The surface this nanobody covers lies on a Sushi domain-containing protein from Boreoeutheria. It is a patch of strands and loops beside a helix, where histidine, leucine, tryptophan and tyrosine side chains sit among arginines. All structures and binding effects here come from computation, not measurement.

Target: VNILINVVSNLNQDLKPCDFPQIKNGRLHNEERYRPYFPVPVGKRFHYLCNSGFVTASRRYWGFIHCTARGWRPAVPCVRQCVFHKVENGESPYRQIPYSQGESAKVKCYPGYSLPNGQDTVTCTENGWSPQLKCIRVKTCSKNDIEIENGFLSESDHTYALNRKTHYRCKQGYVTANGETSGTITCLQNGWSAQPSCITHSCDSCTMSLEQEVLSLRHVGLHNESLFP

Starting nanobody: QVQLVESGGGLVQPGRSLRLSCAASGYAGSADFAAWYRQAPGKQRELVASIFGEEDLDYADSVKGRFTISRDNGKNTVYLQMNSLKPEDTAVYYCNVDRGNYWGQGTQVTVSS

Folding the sequences together gives this model.
Amino acid sequence: VNILINVVSNLNQDLKPCDFPQIKNGRLHNEERYRPYFPVPVGKRFHYLCNSGFVTASRRYWGFIHCTARGWRPAVPCVRQCVFHKVENGESPYRQIPYSQGESAKVKCYPGYSLPNGQDTVTCTENGWSPQLKCIRVKTCSKNDIEIENGFLSESDHTYALNRKTHYRCKQGYVTANGETSGTITCLQNGWSAQPSCITHSCDSCTMSLEQEVLSLRHVGLHNESLFP
Amino acid sequence: QVQLVESGGGLVQPGRSLRLSCAASGYAGSADFAAWYRQAPGKQRELVASIFGEEDLDYADSVKGRFTISRDNGKNTVYLQMNSLKPEDTAVYYCNVDRGNYWGQGTQVTVSS
């Protein structure tokens, strides 16, 4: 090893040598034997191994890392390998299909199922598939699960898809918790985002309503004794 | 799930030969790497020989020219042919496959006159 290294390195003596490589998700093979020889001259190469679940760019479990004038190459020796095969509640390919970190695969879920993010793709990340390679039942919400007092629903549908909204209106004399005459709720994965809330009308607007009623009553000759601030 | 079984060890005189075998069971992946290690009493485990892919071999200096690592691709078996054995080769020999994550129980090799 040292003899071969010395012969090759004489051609590149002016170049910065390489320190011991830091191999993310892998390791230099036999590093205890080779560590005392570092730093090494440009032109040296070493075997490295990728950890379980990681591979080289050529999808091998090992490769050569080279000291070059620009540092160690490849710069990213080990990347996550994700395997696209068994798709729970979806179409599974006949054979396992390897994907490298950063690549995406299209997922075809069975009718009534979708990926957790609502998209039709999964992406291979350093931590595996994102989202998980699992089609889940499409969530719906039922009108029957809405409890409303002092108001009514604007839409007539009985079943709402995930992320769909329904609107409700409060009866006369009632407002939402925010003081509005209507509100919305959304179908979420765990059910409706909230239950409608219609509460007694705030007195902050009572003066305007009284003024309008008094003005209307003036045309019919009624006393204007209730008008004030 | 993967099991490795080393065999072929024993007591031999100096200058004799032994052939160690490492049989993997339950291993369904690509065996892209394999190695033999040894550990003598009171010493740390040391690499003896490695095989990368089909024919990329590496040996410890102390065994070069005497030991040969090989494998039978069809049977998931890794071999170590040990020729011209010396007393300092006395150790428990372990095989290691699949990026170093699987180890066997070891096989004792004793070389003494």

Numbering is sequential along each chain, with no antibody scheme. Every mutation is in the binder, and the starting nanobody serves as the initial working design.

Mutant 1 is Asp98Leu/Arg99Gly/Asn101Arg, all in CDR3. Asp98 grazes target Tyr61, and Asn101 target Ser52. Arg99 lies against target Cys50, Asn51, Ser52 and Tyr61, hydrogen-bonding to the backbone of Asn51 and Phe54. The combination appears beneficial to predicted binding and becomes the working design. Leu98 packs against target Tyr61, while Gly99 retains a backbone bond to target Arg27. Arg101 takes over the bonds to target Asn51 and Phe54, though binder Asp32 loses one to target Trp62. Relocating the arginine probably preserves its role while leucine adds nonpolar contact.

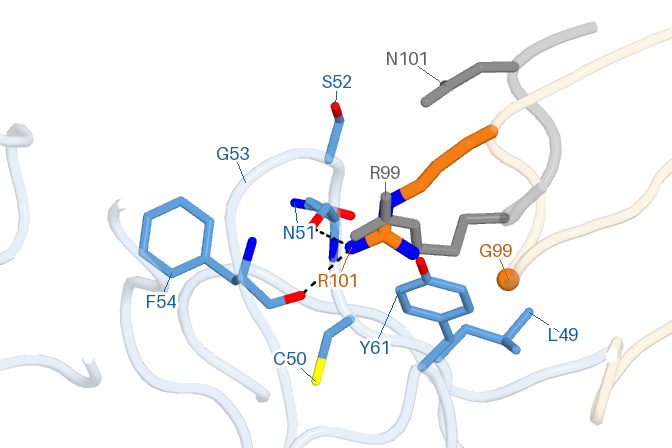
Arg99Gly/Asn101Arg near target Asn51, Ser52, Phe54 and Tyr61, with old side chains gray, new ones orange and target residues blue. Only one of the repeated predictions is pictured each time, with dashes for its possible hydrogen bonds; the text counts only contacts that most of the models share.

Mutant 2 is Phe33Leu/Phe52Tyr/Gly53Asp. In CDR1, Phe33 rests on target His29 and Leu49. In CDR2, Phe52 meets target His29, His47 and Trp62, and Gly53 skims that tryptophan. Against the working design, this mutant is predicted to bind far more weakly. It has no reliable pose, so disrupted aromatic packing is only a guess.

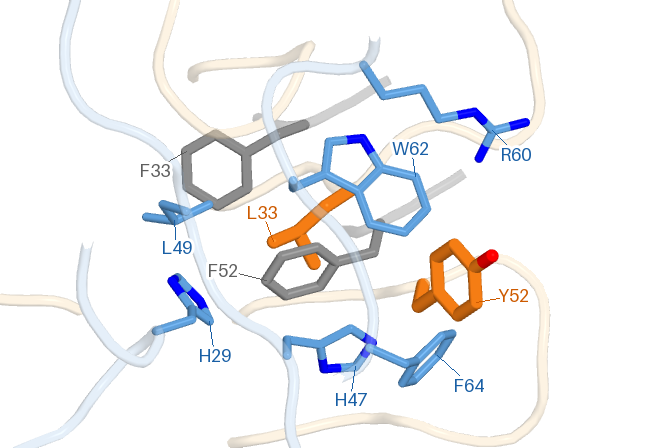
Phe52Tyr/Phe33Leu with target His29, His47, Leu49 and Trp62.

Mutant 3 changes the binder by Tyr27Phe/Phe33Leu/Asp56Asn. Tyr27 in CDR1 has no stable contact, Phe33 touches target His29 and Leu49, and Asp56 in CDR2 hydrogen-bonds to target His47. What follows for predicted binding is severe impairment. No dependable pose emerges to explain it, though Phe33Leu is shared with mutant 2.

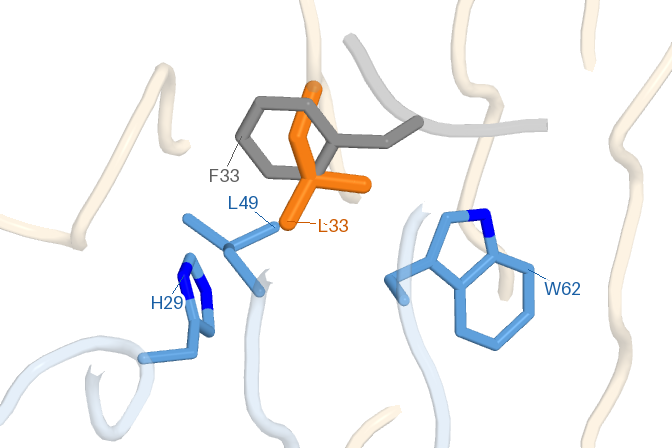
Phe33Leu with target His29, Leu49 and Trp62.

Mutant 4 is Tyr27Arg/Asp56Glu/Gly100Asp. Tyr27 lacks a steady partner, Asp56 bonds to target His47, and Gly100 in CDR3 brushes target Arg27. Were the binder to take these on, the expected result would be weaker binding. Glu56 keeps the bond and also reaches target Trp62 and Phe64, while the other new side chains add no contacts. Elsewhere, binder Asp32 gains a bond to the target Tyr61 backbone, but binder Asp58 and Arg101 lose theirs to target Tyr34 and Asn51, respectively. Those losses may outweigh the gains.

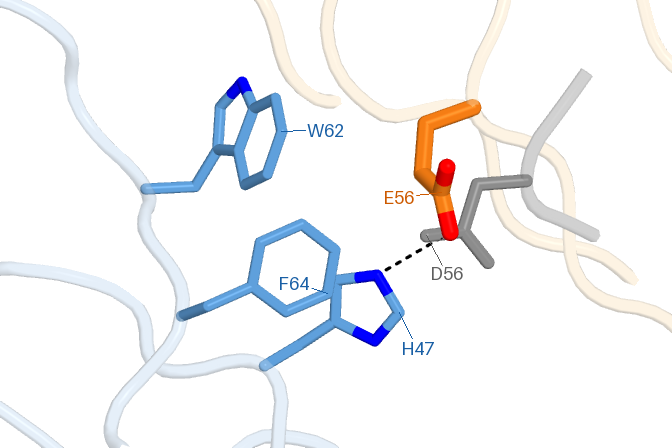
Asp56Glu with target His47, Trp62 and Phe64.

Mutant 5 is Phe52Thr/Asp56Arg/Arg101Asp. Phe52 and Asp56 both touch target His47, and Arg101 bonds to the target backbone at Asn51 and Phe54. Think of this set as a major downgrade to modelled binding. The nanobody sits differently, with Thr52 on target Leu49 and Tyr61, Arg56 bonded to the target Cys50 backbone, and Asp101 salt-bridged to target Arg45. Removing a ring and reversing two charges probably undermines the original fit.

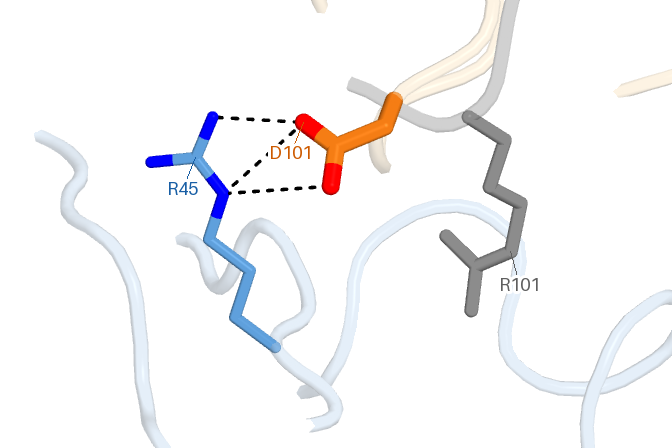
Arg101Asp with target Arg45, the old binder overlaid on the new pose.

Mutant 6 is Phe52Arg/Asp56Ser, replacing the ring that meets target His29, His47 and Trp62 and the carboxylate bonded to target His47. The pair is strongly unfavorable for predicted binding. Its placement is uncertain, but a charged, flexible arginine may substitute poorly for phenylalanine among these rings.

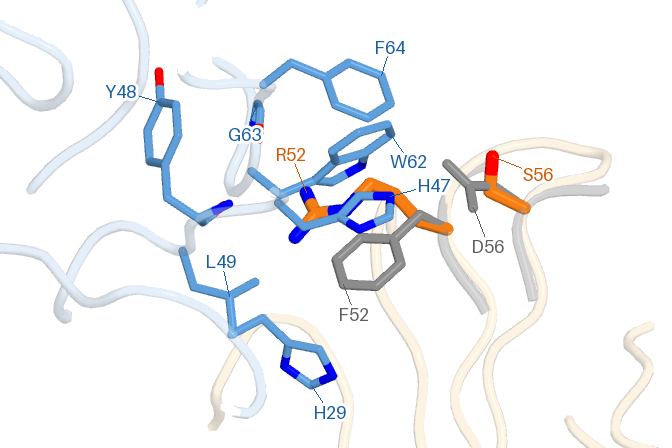
Phe52Arg/Asp56Ser overlaid on the earlier pose, with target His29, His47 and Trp62.

Mutant 7 is Ala31Asp/Leu57Thr, in CDR1 and CDR2 respectively. Neither original residue touches the target consistently. The pair appears beneficial to computed binding and joins the working design. Asp31 now lies against target Tyr61, Thr57 has no steady contact, and binder Asp32 recovers its hydrogen bond to target Trp62. A better-seated CDR1 is a plausible reason, although an indirect effect of Thr57 cannot be excluded.

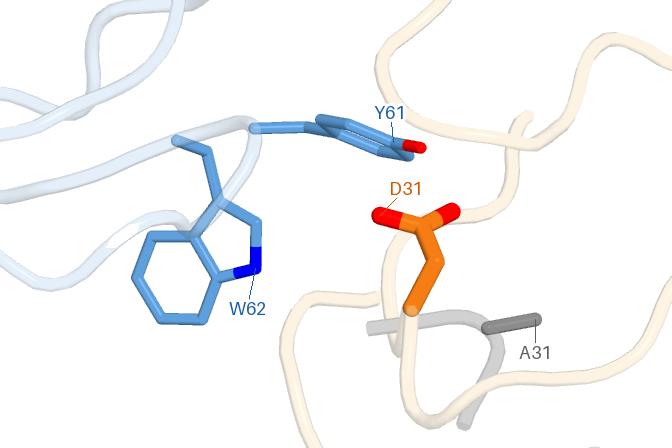
Ala31Asp with target Tyr61 and Trp62.

Mutant 8 is Phe33Leu/Gly99Leu. Phe33 covers target His29 and Leu49, while Gly99 only grazes target Arg27, Leu49, Cys50 and Tyr61. Compared with the working design, the mutant is expected to bind much more weakly. Leu99 packs against target Leu49 and Tyr61, but Leu33 hardly reaches the target. Binder Asp31 leaves target Tyr61, and binder Arg101 loses bonds to target Cys50 and Asn51. Leucine may underfill position 33 while displacing neighbors at 99.

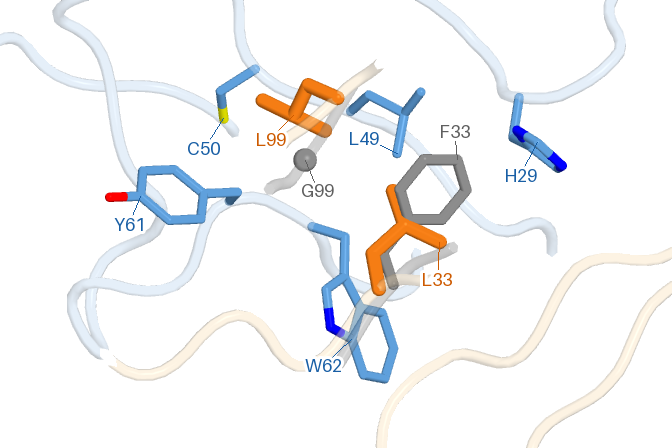
Gly99Leu/Phe33Leu with target His29, Leu49 and Tyr61.

Mutant 9 introduces Asp31Arg/Phe52Leu/Arg101Leu. Asp31 touches target Tyr61, Phe52 sits among the target's rings, and Arg101 bonds to the backbone of target Cys50, Asn51 and Phe54. The predicted consequence is impaired binding. In an altered pose, Arg31 has no stable partner, Leu52 touches only target His47, and Leu101 meets target Arg60. Leucine's side chain cannot donate arginine's hydrogen bonds, which may contribute to the shift.

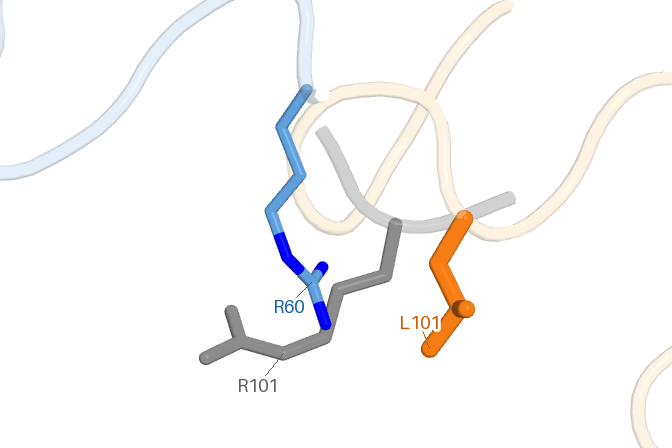
Arg101Leu with target Arg60, the old binder overlaid on the new pose.

Mutant 10 is Phe33Tyr/Phe52Lys/Arg101Ile. Both phenylalanines contact target His29, and Arg101 holds the target backbone around Asn51. Were the binder to adopt this set, the result would be a large loss of predicted binding. No trustworthy pose is found. Losing both the ring at 52 and the hydrogen-bond donors at 101 is a possible cause.

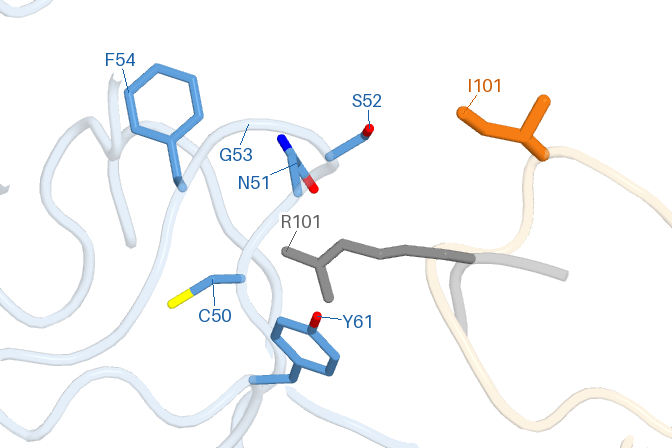
Arg101Ile overlaid on the earlier pose, with target Cys50, Asn51 and Phe54.

Mutant 11 is Asp32Tyr/Ser50Gln/Gly99Leu. Asp32 in CDR1 forms a salt bridge with target Arg60 and bonds to target Trp62. Ser50 in CDR2 bonds to target His29, and Gly99 skims the surface. This amounts to a steep downgrade in computed binding. The pose is unresolved, but every replacement is larger and tyrosine cannot keep the salt bridge, suggesting crowding and lost charge pairing.

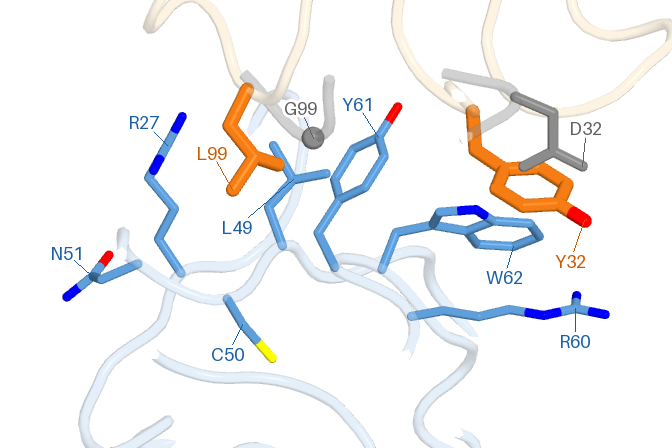
Asp32Tyr/Gly99Leu with target Leu49, Arg60, Tyr61 and Trp62.

Mutant 12 is Phe33Leu/Asp58Gly/Arg101Tyr. Phe33 lies on target His29 and Leu49, Asp58 in CDR2 bonds to target Tyr34, and Arg101 engages the target backbone. The combination is highly unfavorable for modelled binding. With no credible pose and several contact sites altered together, the loss cannot be assigned to one mutation.

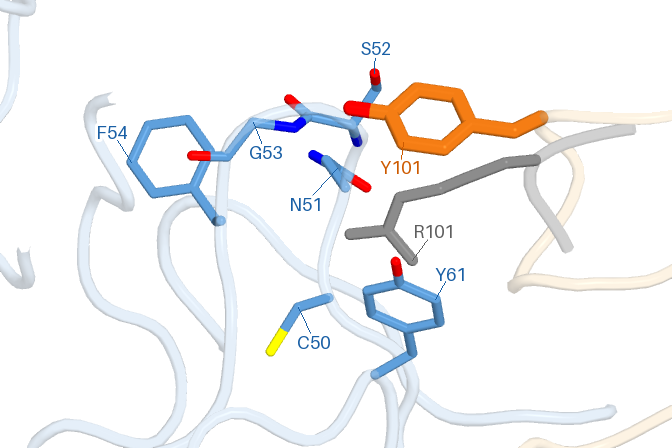
Arg101Tyr overlaid on the earlier pose, with target Asn51, Ser52 and Tyr61.

Mutant 13 is Phe33Tyr/Leu98Ile. Phe33 contacts target His29 and Leu49, and Leu98 target Tyr61. The pair appears inconsequential for predicted binding, so the working design stays. Both replacements keep those contacts. Target Tyr61 gains a hydrogen bond from binder Tyr27 and loses its contact with binder Asp31. Retaining a ring at 33 and a branched nonpolar residue at 98 probably preserves the fit.

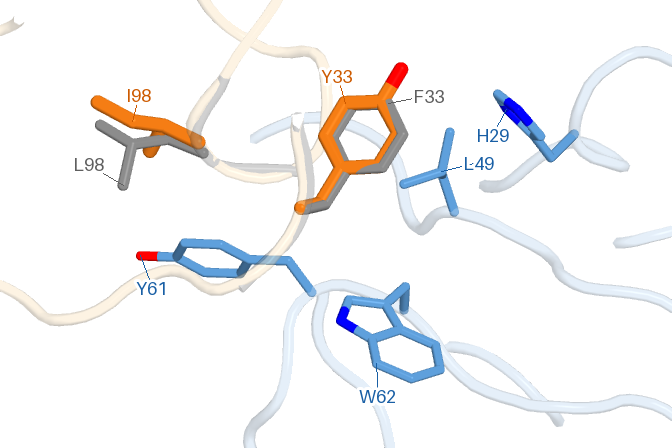
Phe33Tyr/Leu98Ile with target His29, Leu49 and Tyr61.

Mutant 14 is Ser50Tyr/Phe52Pro. Ser50 bonds to target His29, which Phe52 also touches along with target His47 and Trp62. Relative to the working design, predicted binding is far weaker. There is no reliable pose to inspect. Tyrosine may crowd the histidine, while proline removes an aromatic face and could distort CDR2.

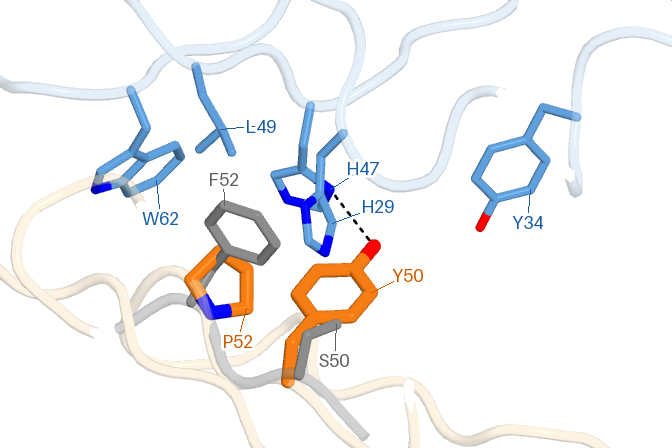
Phe52Pro/Ser50Tyr with target His29, Tyr34, His47 and Trp62.

Mutant 15 changes CDR3 by Leu98Phe/Gly99Thr/Arg101Asn. Leu98 rests on target Tyr61, Gly99 makes glancing contacts, and Arg101 bonds to target Cys50, Asn51 and Phe54. What follows for computed binding is impairment. Phe98 stays on target Tyr61, and Thr99 touches target Ser52 and makes a backbone bond to target Arg27. Asn101 has no steady contact, and CDR1 loses packing at Asp31 and the bond to target Trp62. Asparagine is probably too short to replace arginine.

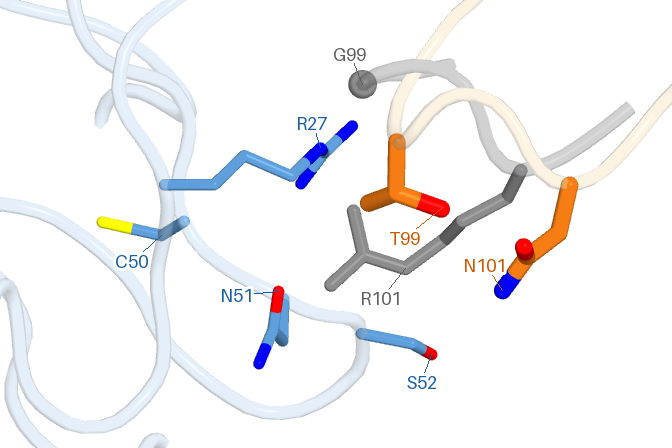
Arg101Asn/Gly99Thr with target Arg27, Asn51 and Ser52, the old binder overlaid on the new pose.

The best design overall is mutant 7, carrying Ala31Asp/Leu57Thr/Asp98Leu/Arg99Gly/Asn101Arg. Its predicted binding is far better than the starting nanobody's, and its interface is modelled with moderate confidence.

Final nanobody: QVQLVESGGGLVQPGRSLRLSCAASGYAGSDDFAAWYRQAPGKQRELVASIFGEEDTDYADSVKGRFTISRDNGKNTVYLQMNSLKPEDTAVYYCNVLGGRYWGQGTQVTVSS

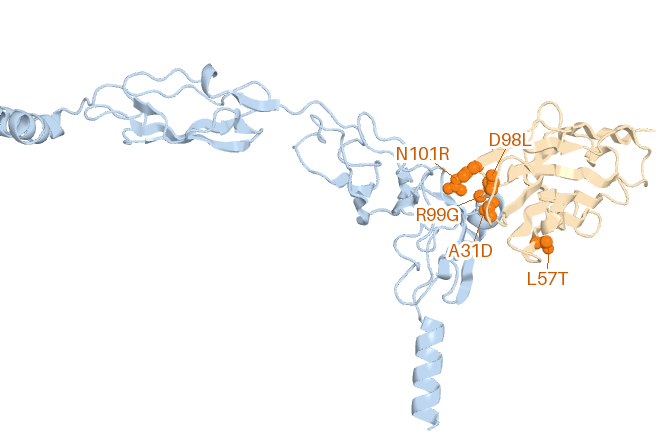
The final complex, with the target pale blue, the binder pale orange and side chains that differ from the start as orange spheres.

Because every mutant combines mutations, preferences at single positions remain inferences. The predictions favor aromatic binder residues against target His29, His47, Leu49 and Trp62: phenylalanine at 52, and phenylalanine or tyrosine at 33. In CDR3 they favor leucine or isoleucine at 98 against target Tyr61, glycine at 99, and arginine at 101 reaching the target backbone.

Around these, the favored binder keeps short polar side chains: Asp32 for target Arg60 and Trp62, Ser50 for target His29, Asp56 for target His47, and Asp58 for target Tyr34. Binder Asp31 and Thr57 are favored together. Framework Leu47 and Asp61 also touch the target but are untested. The predictions disfavor combinations that put leucine at 33, replace Phe52 or Arg101, enlarge Ser50 or Gly99, or change the aspartates at the interface.